The target is a TIGR04076 family protein from Chloroflexi bacterium RBG_16_50_9.

Target sequence: MNVPNNKKLYSVRVTVESAAGKCPQGFKVGDSWLIEDGKTPAGMCASAFHSLFQYMKTFRFGGSHPWDKEEGVAHIACPDSVQRLVYEVRRLNGDKLSIK

Starting nanobody, numbered sequentially: QVKLEESGGGSVQTGGSLRLTCAASGRDASDYAMGWFRQAPGKEREFVSGISESGSRTGYADSVKGRFTISRDNAKNTVDLQMNSLKPEDTAIYYCAAGDTYYRIREASGIKYWGQGTQVTVSS

Here is the predicted structure of the unmutated complex.
Amino acid sequence: MNVPNNKKLYSVRVTVESAAGKCPQGFKVGDSWLIEDGKTPAGMCASAFHSLFQYMKTFRFGGSHPWDKEEGVAHIACPDSVQRLVYEVRRLNGDKLSIK
Amino acid sequence: QVKLEESGGGSVQTGGSLRLTCAASGRDASDYAMGWFRQAPGKEREFVSGISESGSRTGYADSVKGRFTISRDNAKNTVDLQMNSLKPEDTAIYYCAAGDTYYRIREASGIKYWGQGTQVTVSS
Repeated sequence: MNVPNNKKLYSVRVTVESAAGKCPQGFKVGDSWLIEDGKTPAGMCASAFHSLFQYMKTFRFGGSHPWDKEEGVAHIACPDSVQRLVYEVRRLNGDKLSIK
Repeated sequence: QVKLEESGGGSVQTGGSLRLTCAASGRDASDYAMGWFRQAPGKEREFVSGISESGSRTGYADSVKGRFTISRDNAKNTVDLQMNSLKPEDTAIYYCAAGDTYYRIREASGIKYWGQGTQVTVSS
């Protein structure tokens, strides 16, 4: 799938918002990753990245979900039912044309 | 690059009020959690107040709760700190701070951008 060069694209920030237990990866509340230029961030949990990807994609292209309390911000549980990390996924307003 | 510039500092008597403003430039400040830290002579820089990207969440150090109010105006790219009932122990250089996440705004290590600071002096 090709991303058109002239499309406006957004960076997305993922942040650990809460946790019920200790993450096996050692993540803590407040840890964050920047998804920029369509690239995977170093050190993010693969299972979490996979589960959050659909939200990152929507936000990257400037979209939002009708159920979001704050437009462009989603709160998504980690697949690990024991540790139950919750991630904030946030579309960043930054420089929409900074890609070039 | 986000550049942060503080204003509104100065001298007041005990019981007085001051309003600090932090103006951000370079990028949209609404992408960042913002806050205020302060440093008195001979002391470490300490957290004063923080506010989330949208302004929906605010936090305060125990020493200032009920006296200080943080707010932001994302249309103006500014964050304000209203300081009421000032005490001599509030005397310090106040620094505007911005970070990638509200969840680490209380820690200096969670801050990505700092202002140059503005002096607040409270006389008895």

All structures here are modeled, and the binding effects estimated from them have not been tested experimentally.

The first step combines Arg27Gln and Asp31Leu in CDR1 with Asp100Ser in CDR3, and predicted affinity decreases sharply. In the starting binder, Arg27 only grazes the target, while Asp31 and Asp100 hydrogen-bond through their backbones to target Arg13. Asp31 also bonds to the backbone of target Asn93 and Gly94, which a leucine side chain cannot do. That loss is a plausible cause, but the variant cannot be placed reliably.

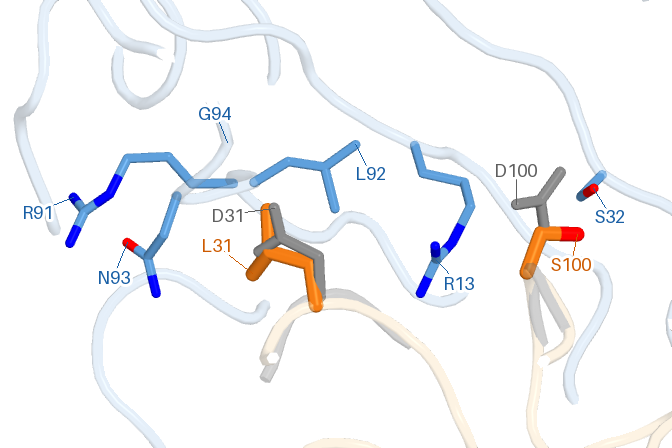
Asp31Leu and Asp100Ser overlaid on the earlier pose near target Arg13 and Asn93, with old side chains gray, new ones orange and target residues blue. Each close-up shows one of several predicted models, with close polar atoms joined by dashes; only those that persist from model to model count as bonds in the text.

Ser54Tyr in CDR2, together with Tyr103Leu in CDR3, is strongly disfavored by the calculation. Ser54 is peripheral, whereas Tyr103 lies against target Thr15 and Glu17 and hydrogen-bonds to the latter. Leucine lacks that hydroxyl, although without a dependable model I cannot exclude trouble from the added bulk at 54.

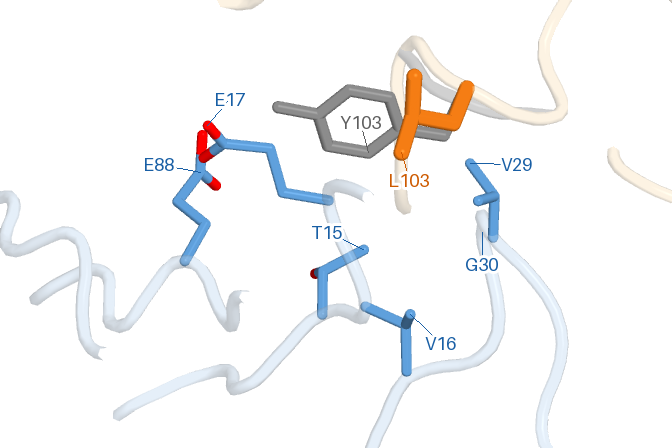
Tyr103Leu overlaid on the earlier pose, beside target Thr15 and Glu17.

With Asp100Glu and Arg104Lys, both in CDR3, predicted affinity is essentially unchanged. Glu100 keeps the backbone bond to target Arg13, though not the packing, and Lys104 rests on target Gly30 as the arginine did. These charge-preserving replacements seem tolerated, but the starting design remains the current lead.

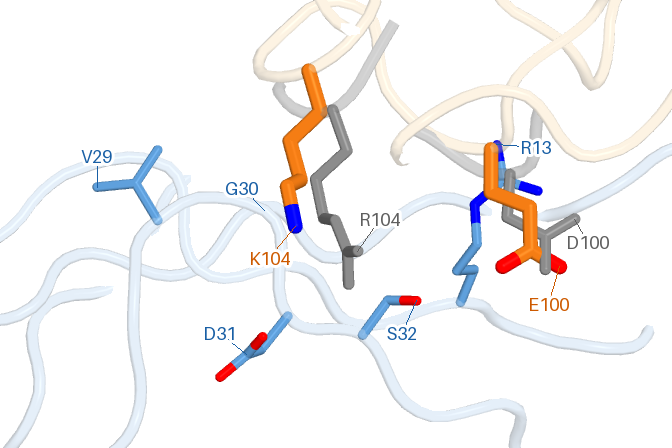
Asp100Glu and Arg104Lys near target Arg13 and Gly30.

Next come Asp31Ser in CDR1 and Arg57Thr in CDR2, which the calculation heavily disfavors. No convincing complex emerges. Since Arg57 has no persistent target contact, suspicion falls on position 31, where a short, neutral serine may hold the target's Asn93–Gly94 backbone less well than a carboxylate.

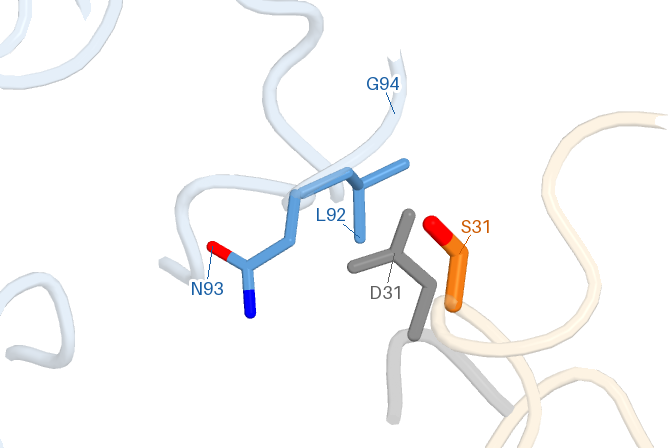
Asp31Ser beside target Leu92, Asn93 and Gly94.

Pairing Thr101Glu with Tyr103Gly in CDR3 brings a large decrease in predicted affinity. Both original residues cover Thr15 on a target strand. Glycine removes the ring and loosens the loop, while glutamate adds charge near an acidic patch. Either could matter, and the variant's placement is too uncertain to say which.

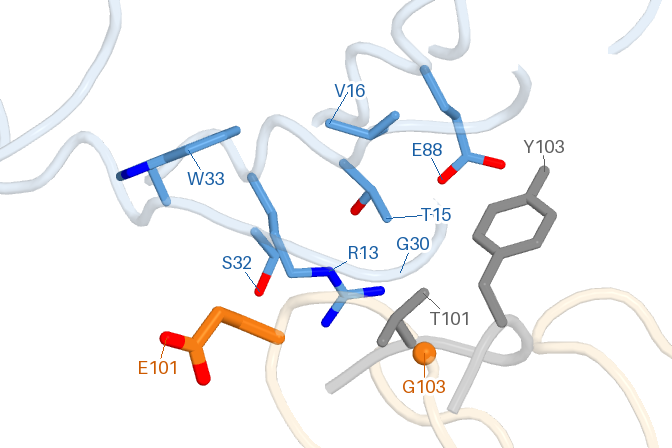
Thr101Glu and Tyr103Gly overlaid on the earlier pose, near target Thr15, Gly30 and Glu88.

With Gly26Gln and Arg27Gln in CDR1, predicted affinity increases. Position 26, previously without a stable contact, now makes a main-chain hydrogen bond with the backbone of target Lys96. Gln27 skims the same target loop much as arginine did. The new bond may explain the gain, as may removing a positive charge near that lysine. This variant becomes the current lead.

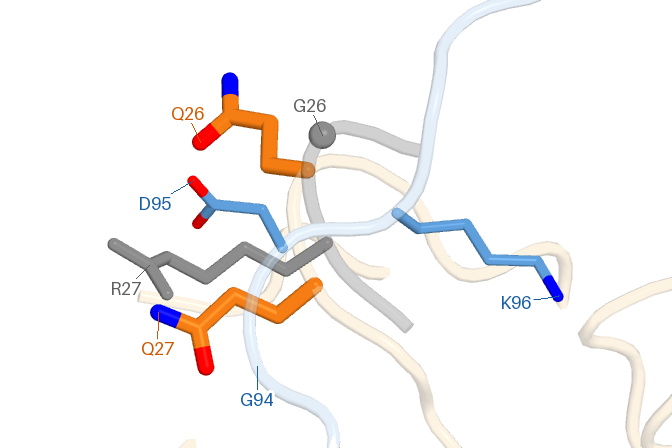
Gly26Gln and Arg27Gln alongside target Gly94, Asp95 and Lys96.

Asp31Val in CDR1 and Arg104Gly in CDR3 are strongly disfavored as a pair, and the binding geometry becomes uncertain. Valine cannot reproduce the aspartate's side-chain hydrogen bonds. Glycine gives up the arginine's packing on target Val29 and Gly30 and, in the current lead, its bond to the Val29 backbone. Both losses could contribute.

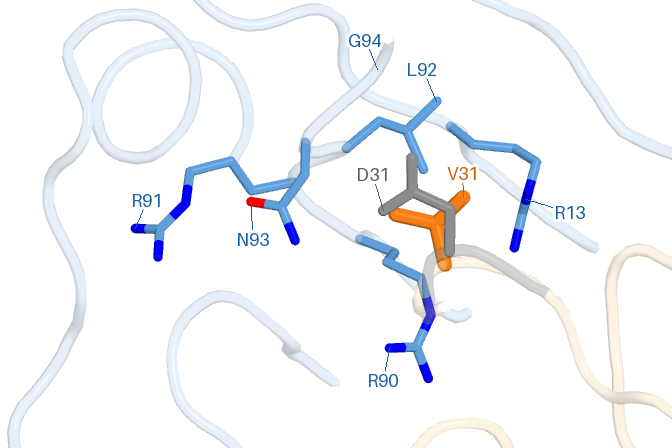
Asp31Val overlaid on the earlier pose, near target Arg13, Leu92 and Asn93.

The next step rewrites CDR3 with Asp100Phe, Thr101Asn and Arg104Leu, and the calculation favors it. Asp100 has by now a salt bridge to target Arg13 and a hydrogen bond to target Ser32. Phenylalanine surrenders these but keeps the backbone bond and lays its ring against target Arg13, Thr15 and Ser32. Asn101 trades threonine's packing for hydrogen bonds to target Glu17 and Glu88, natural partners for an amide donor, while Leu104 retains contact with target Val29.

Elsewhere, binder Lys112 gains a bond to the target's Gly30 backbone, Glu53 loses its salt bridge to target Arg13, and Tyr103 leaves target Glu17. All three replacements are carried forward, with no way to divide the credit.

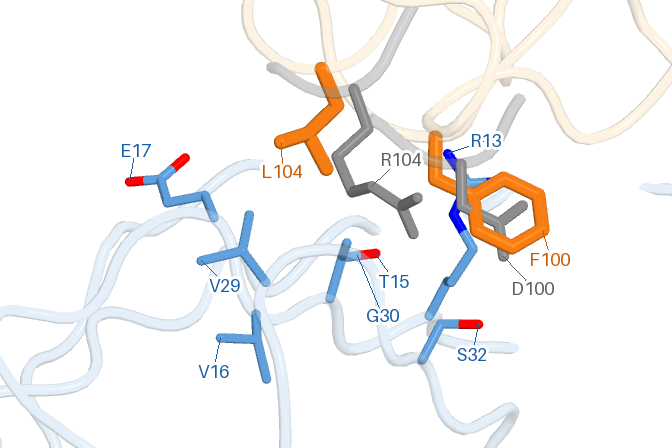
Asp100Phe and Arg104Leu with target Arg13, Thr15, Val29 and Ser32.

Tyr103Lys and Ser109Glu, also in CDR3, increase predicted affinity and join the current lead. Neither outgoing residue has a lasting target contact at this stage. Lys103 only brushes target Glu17, and Glu109 stays out of the interface. Attraction between the lysine and the acidic patch is conceivable, but the contacts do not explain the gain.

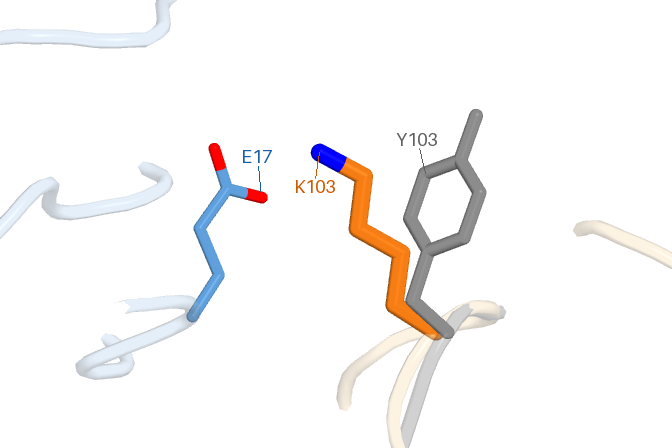
Tyr103Lys near target Glu17.

Asp28Asn in CDR1 comes with the reversion Leu104Arg, and predicted affinity decreases steeply. Locally little looks amiss: Asn28 loses the aspartate's packing on target Lys96 but adds bonds to the target backbone at Asn93 and Gly94, and Arg104 covers target Val29 and Gly30. However, binder Asn101 loses its bonds to target Glu17 and Glu88, suggesting an indirect cost.

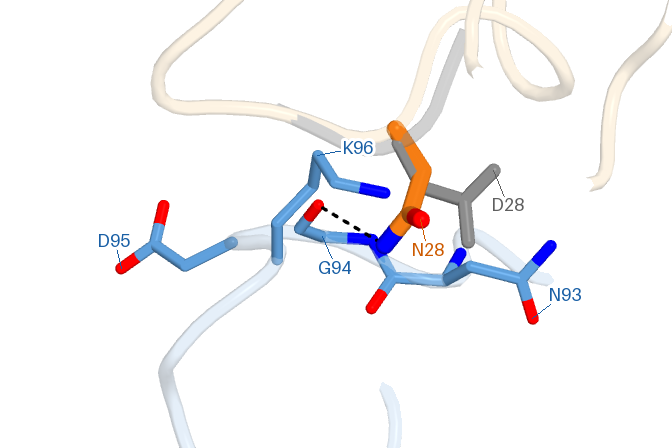
Asp28Asn beside the target loop from Asn93 to Lys96.

The CDR1 set Asp28Asn, Ser30Leu and Asp31Glu is heavily disfavored, leaving no trustworthy arrangement to inspect. All three original residues engage target Asn93. Leucine cannot supply serine's hydrogen bond, and glutamate keeps the charge at 31 but may overreach its backbone partners. Their separate effects are unresolved.

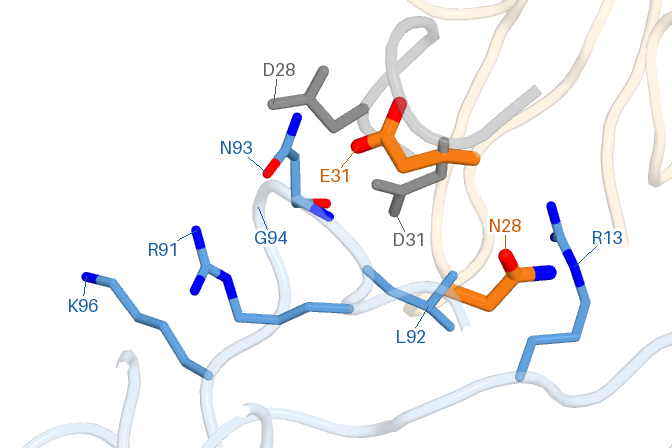
Asp28Asn and Asp31Glu with target Arg13, Asn93 and Lys96.

After Tyr32Ala in CDR1 and Phe100Ile in CDR3, predicted affinity is far lower. Tyr32 makes only glancing contact with target Arg13, but its ring might support the binder's own loops. Branched isoleucine may also fit poorly where the flat Phe100 meets target Arg13 and Ser32. Both ideas are tentative, since the model finds no clear docking position.

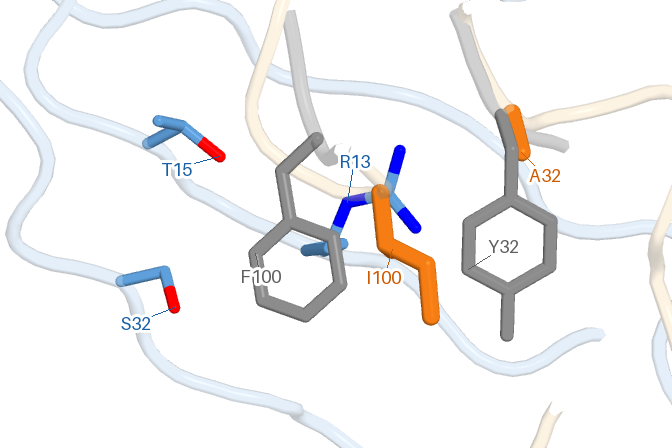
Tyr32Ala and Phe100Ile overlaid on the earlier pose, near target Arg13, Thr15 and Ser32.

Ser30Arg and Tyr32Phe in CDR1, with Lys112Arg in CDR3, leave predicted affinity about level. Position 30 loses its hydrogen bond to target Asn93, while Phe32 stays as marginal as the tyrosine. Perhaps in compensation, Arg112 turns a faint contact into a bond to the target's Gly30 backbone, binder Asp31 adds a bond to target Asn93, and Leu104 reaches target Glu17. The current lead is retained.

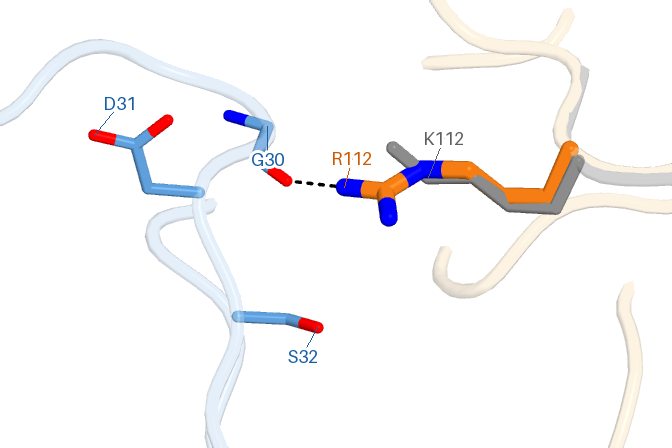
Lys112Arg beside the target's Gly30, Asp31 and Ser32.

Combining Asp28Ser and Asp31Leu in CDR1 with Ser54Arg in CDR2 greatly decreases predicted affinity. The binder shifts. Arg54 forms salt bridges with target Glu70 and Glu71, though close to the positive Arg90 and Arg91, and binder Glu53 regains target Arg13. Meanwhile Ser28 disengages, Leu31 lacks the bonds to target Asn93 and Gly94, and binder Gln26, Gln27 and Ser30 lose their hydrogen bonds. The new ion pairs apparently cannot replace CDR1's grip.

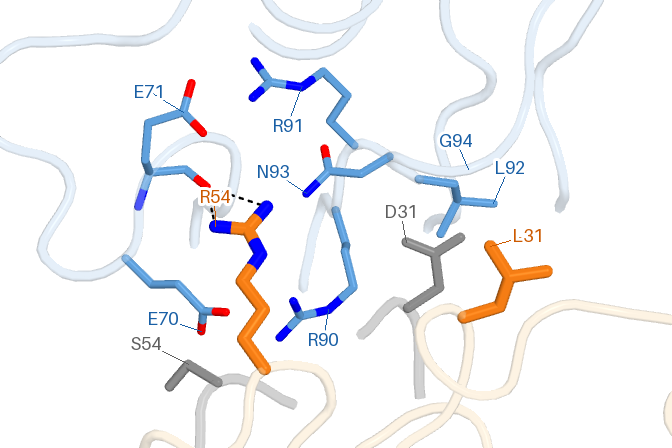
Asp31Leu and Ser54Arg with target Glu70, Glu71, Arg90 and Asn93.

Gln26Asp with Gln27Tyr in CDR1 is disfavored by the calculation. In the current lead these glutamines bond to target Lys96 and Asp95, respectively, and neither successor holds a contact. Binder Asp28 also loses its backbone bond to target Gly94, and both it and framework Asn77 come off target Lys96. This edge of the interface seems to peel away as a unit.

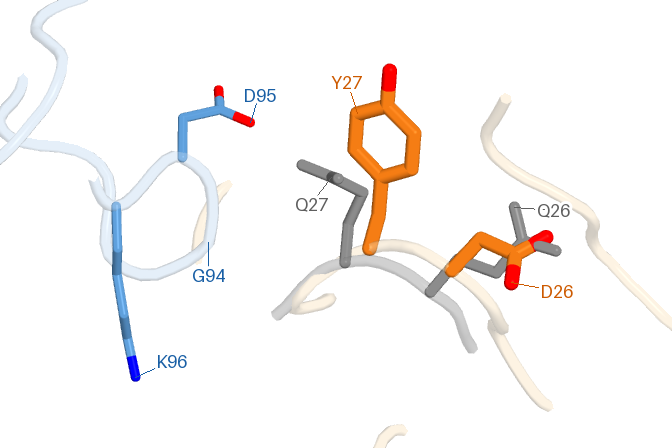
Gln26Asp and Gln27Tyr near target Gly94, Asp95 and Lys96.

For Ser54Thr in CDR2 and Phe100Leu in CDR3, predicted affinity decreases. Thr54 meets target Glu70 more fully than serine does. Leu100 keeps its contacts with target Arg13 but no longer reaches Ser32, and binder Asp28 and Leu104 lose their packing on target Lys96 and Val29, respectively. Leucine probably covers this surface less well than the ring.

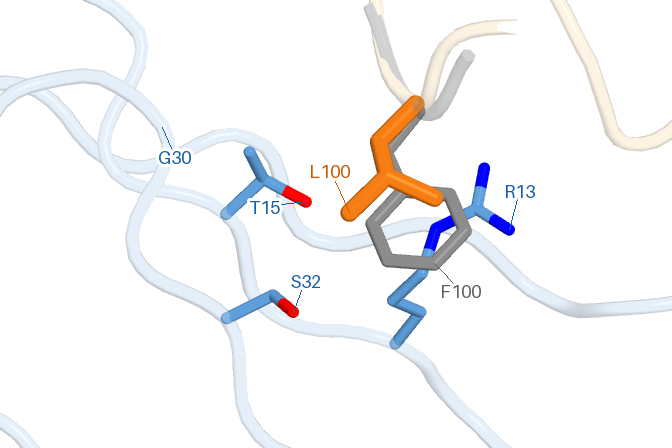
Phe100Leu with target Arg13, Thr15 and Ser32.

Phe100Met and Lys103Gln in CDR3 are strongly disfavored. Methionine stays on target Arg13 but touches Thr15 in place of Ser32. Gln103 remains at the fringe of target Glu17, now without a positive charge, and binder Asn101 loses its bond to that glutamate. The missing ring, charge or hydrogen bond could each be responsible.

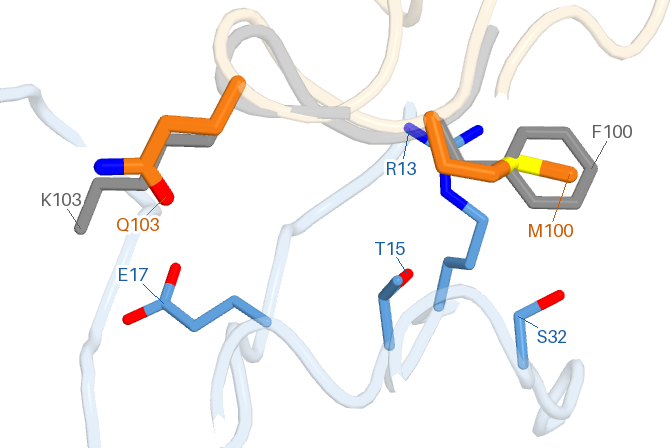
Phe100Met and Lys103Gln with target Arg13, Thr15, Glu17 and Ser32.

The best design therefore carries Gly26Gln, Arg27Gln, Asp100Phe, Thr101Asn, Tyr103Lys, Arg104Leu and Ser109Glu. Its predicted affinity is far above that of the start, and its interface is modeled with moderate confidence.

Final sequence: QVKLEESGGGSVQTGGSLRLTCAASQQDASDYAMGWFRQAPGKEREFVSGISESGSRTGYADSVKGRFTISRDNAKNTVDLQMNSLKPEDTAIYYCAAGFNYKLIREAEGIKYWGQGTQVTVSS

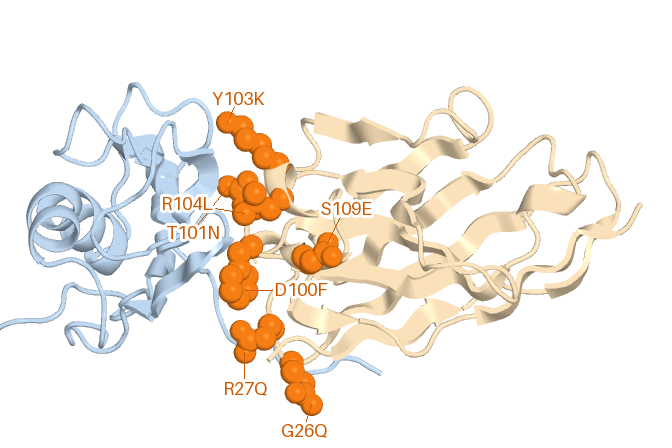
The final complex, with the target pale blue, the binder pale orange and side chains that differ from the start as orange spheres.

For this target, the predictions favor a polar CDR1 that hydrogen-bonds along the target's Leu92–Lys96 loop, using Gln26, Gln27, Asp28, Ser30 and Asp31. Asp31 looks the most important to preserve: every variant replacing it is strongly disfavored, although none changes it alone. In CDR3 they favor an aromatic Phe100 over target Arg13 and Ser32, an Asn101 amide bridging target Glu17 and Glu88, and a nonpolar Leu104 against target Val29. Lys103 and Glu109 are favored as a pair for unclear reasons, and Glu53 in CDR2 supplies a salt bridge to target Arg90.

Binder positions 30, 32 and 112 allow some variation. The combinations to avoid, by these predictions, are those that put an aliphatic side chain in place of Phe100, disturb the Asn101 hydrogen bonds, or loosen CDR1, even when new salt bridges appear elsewhere.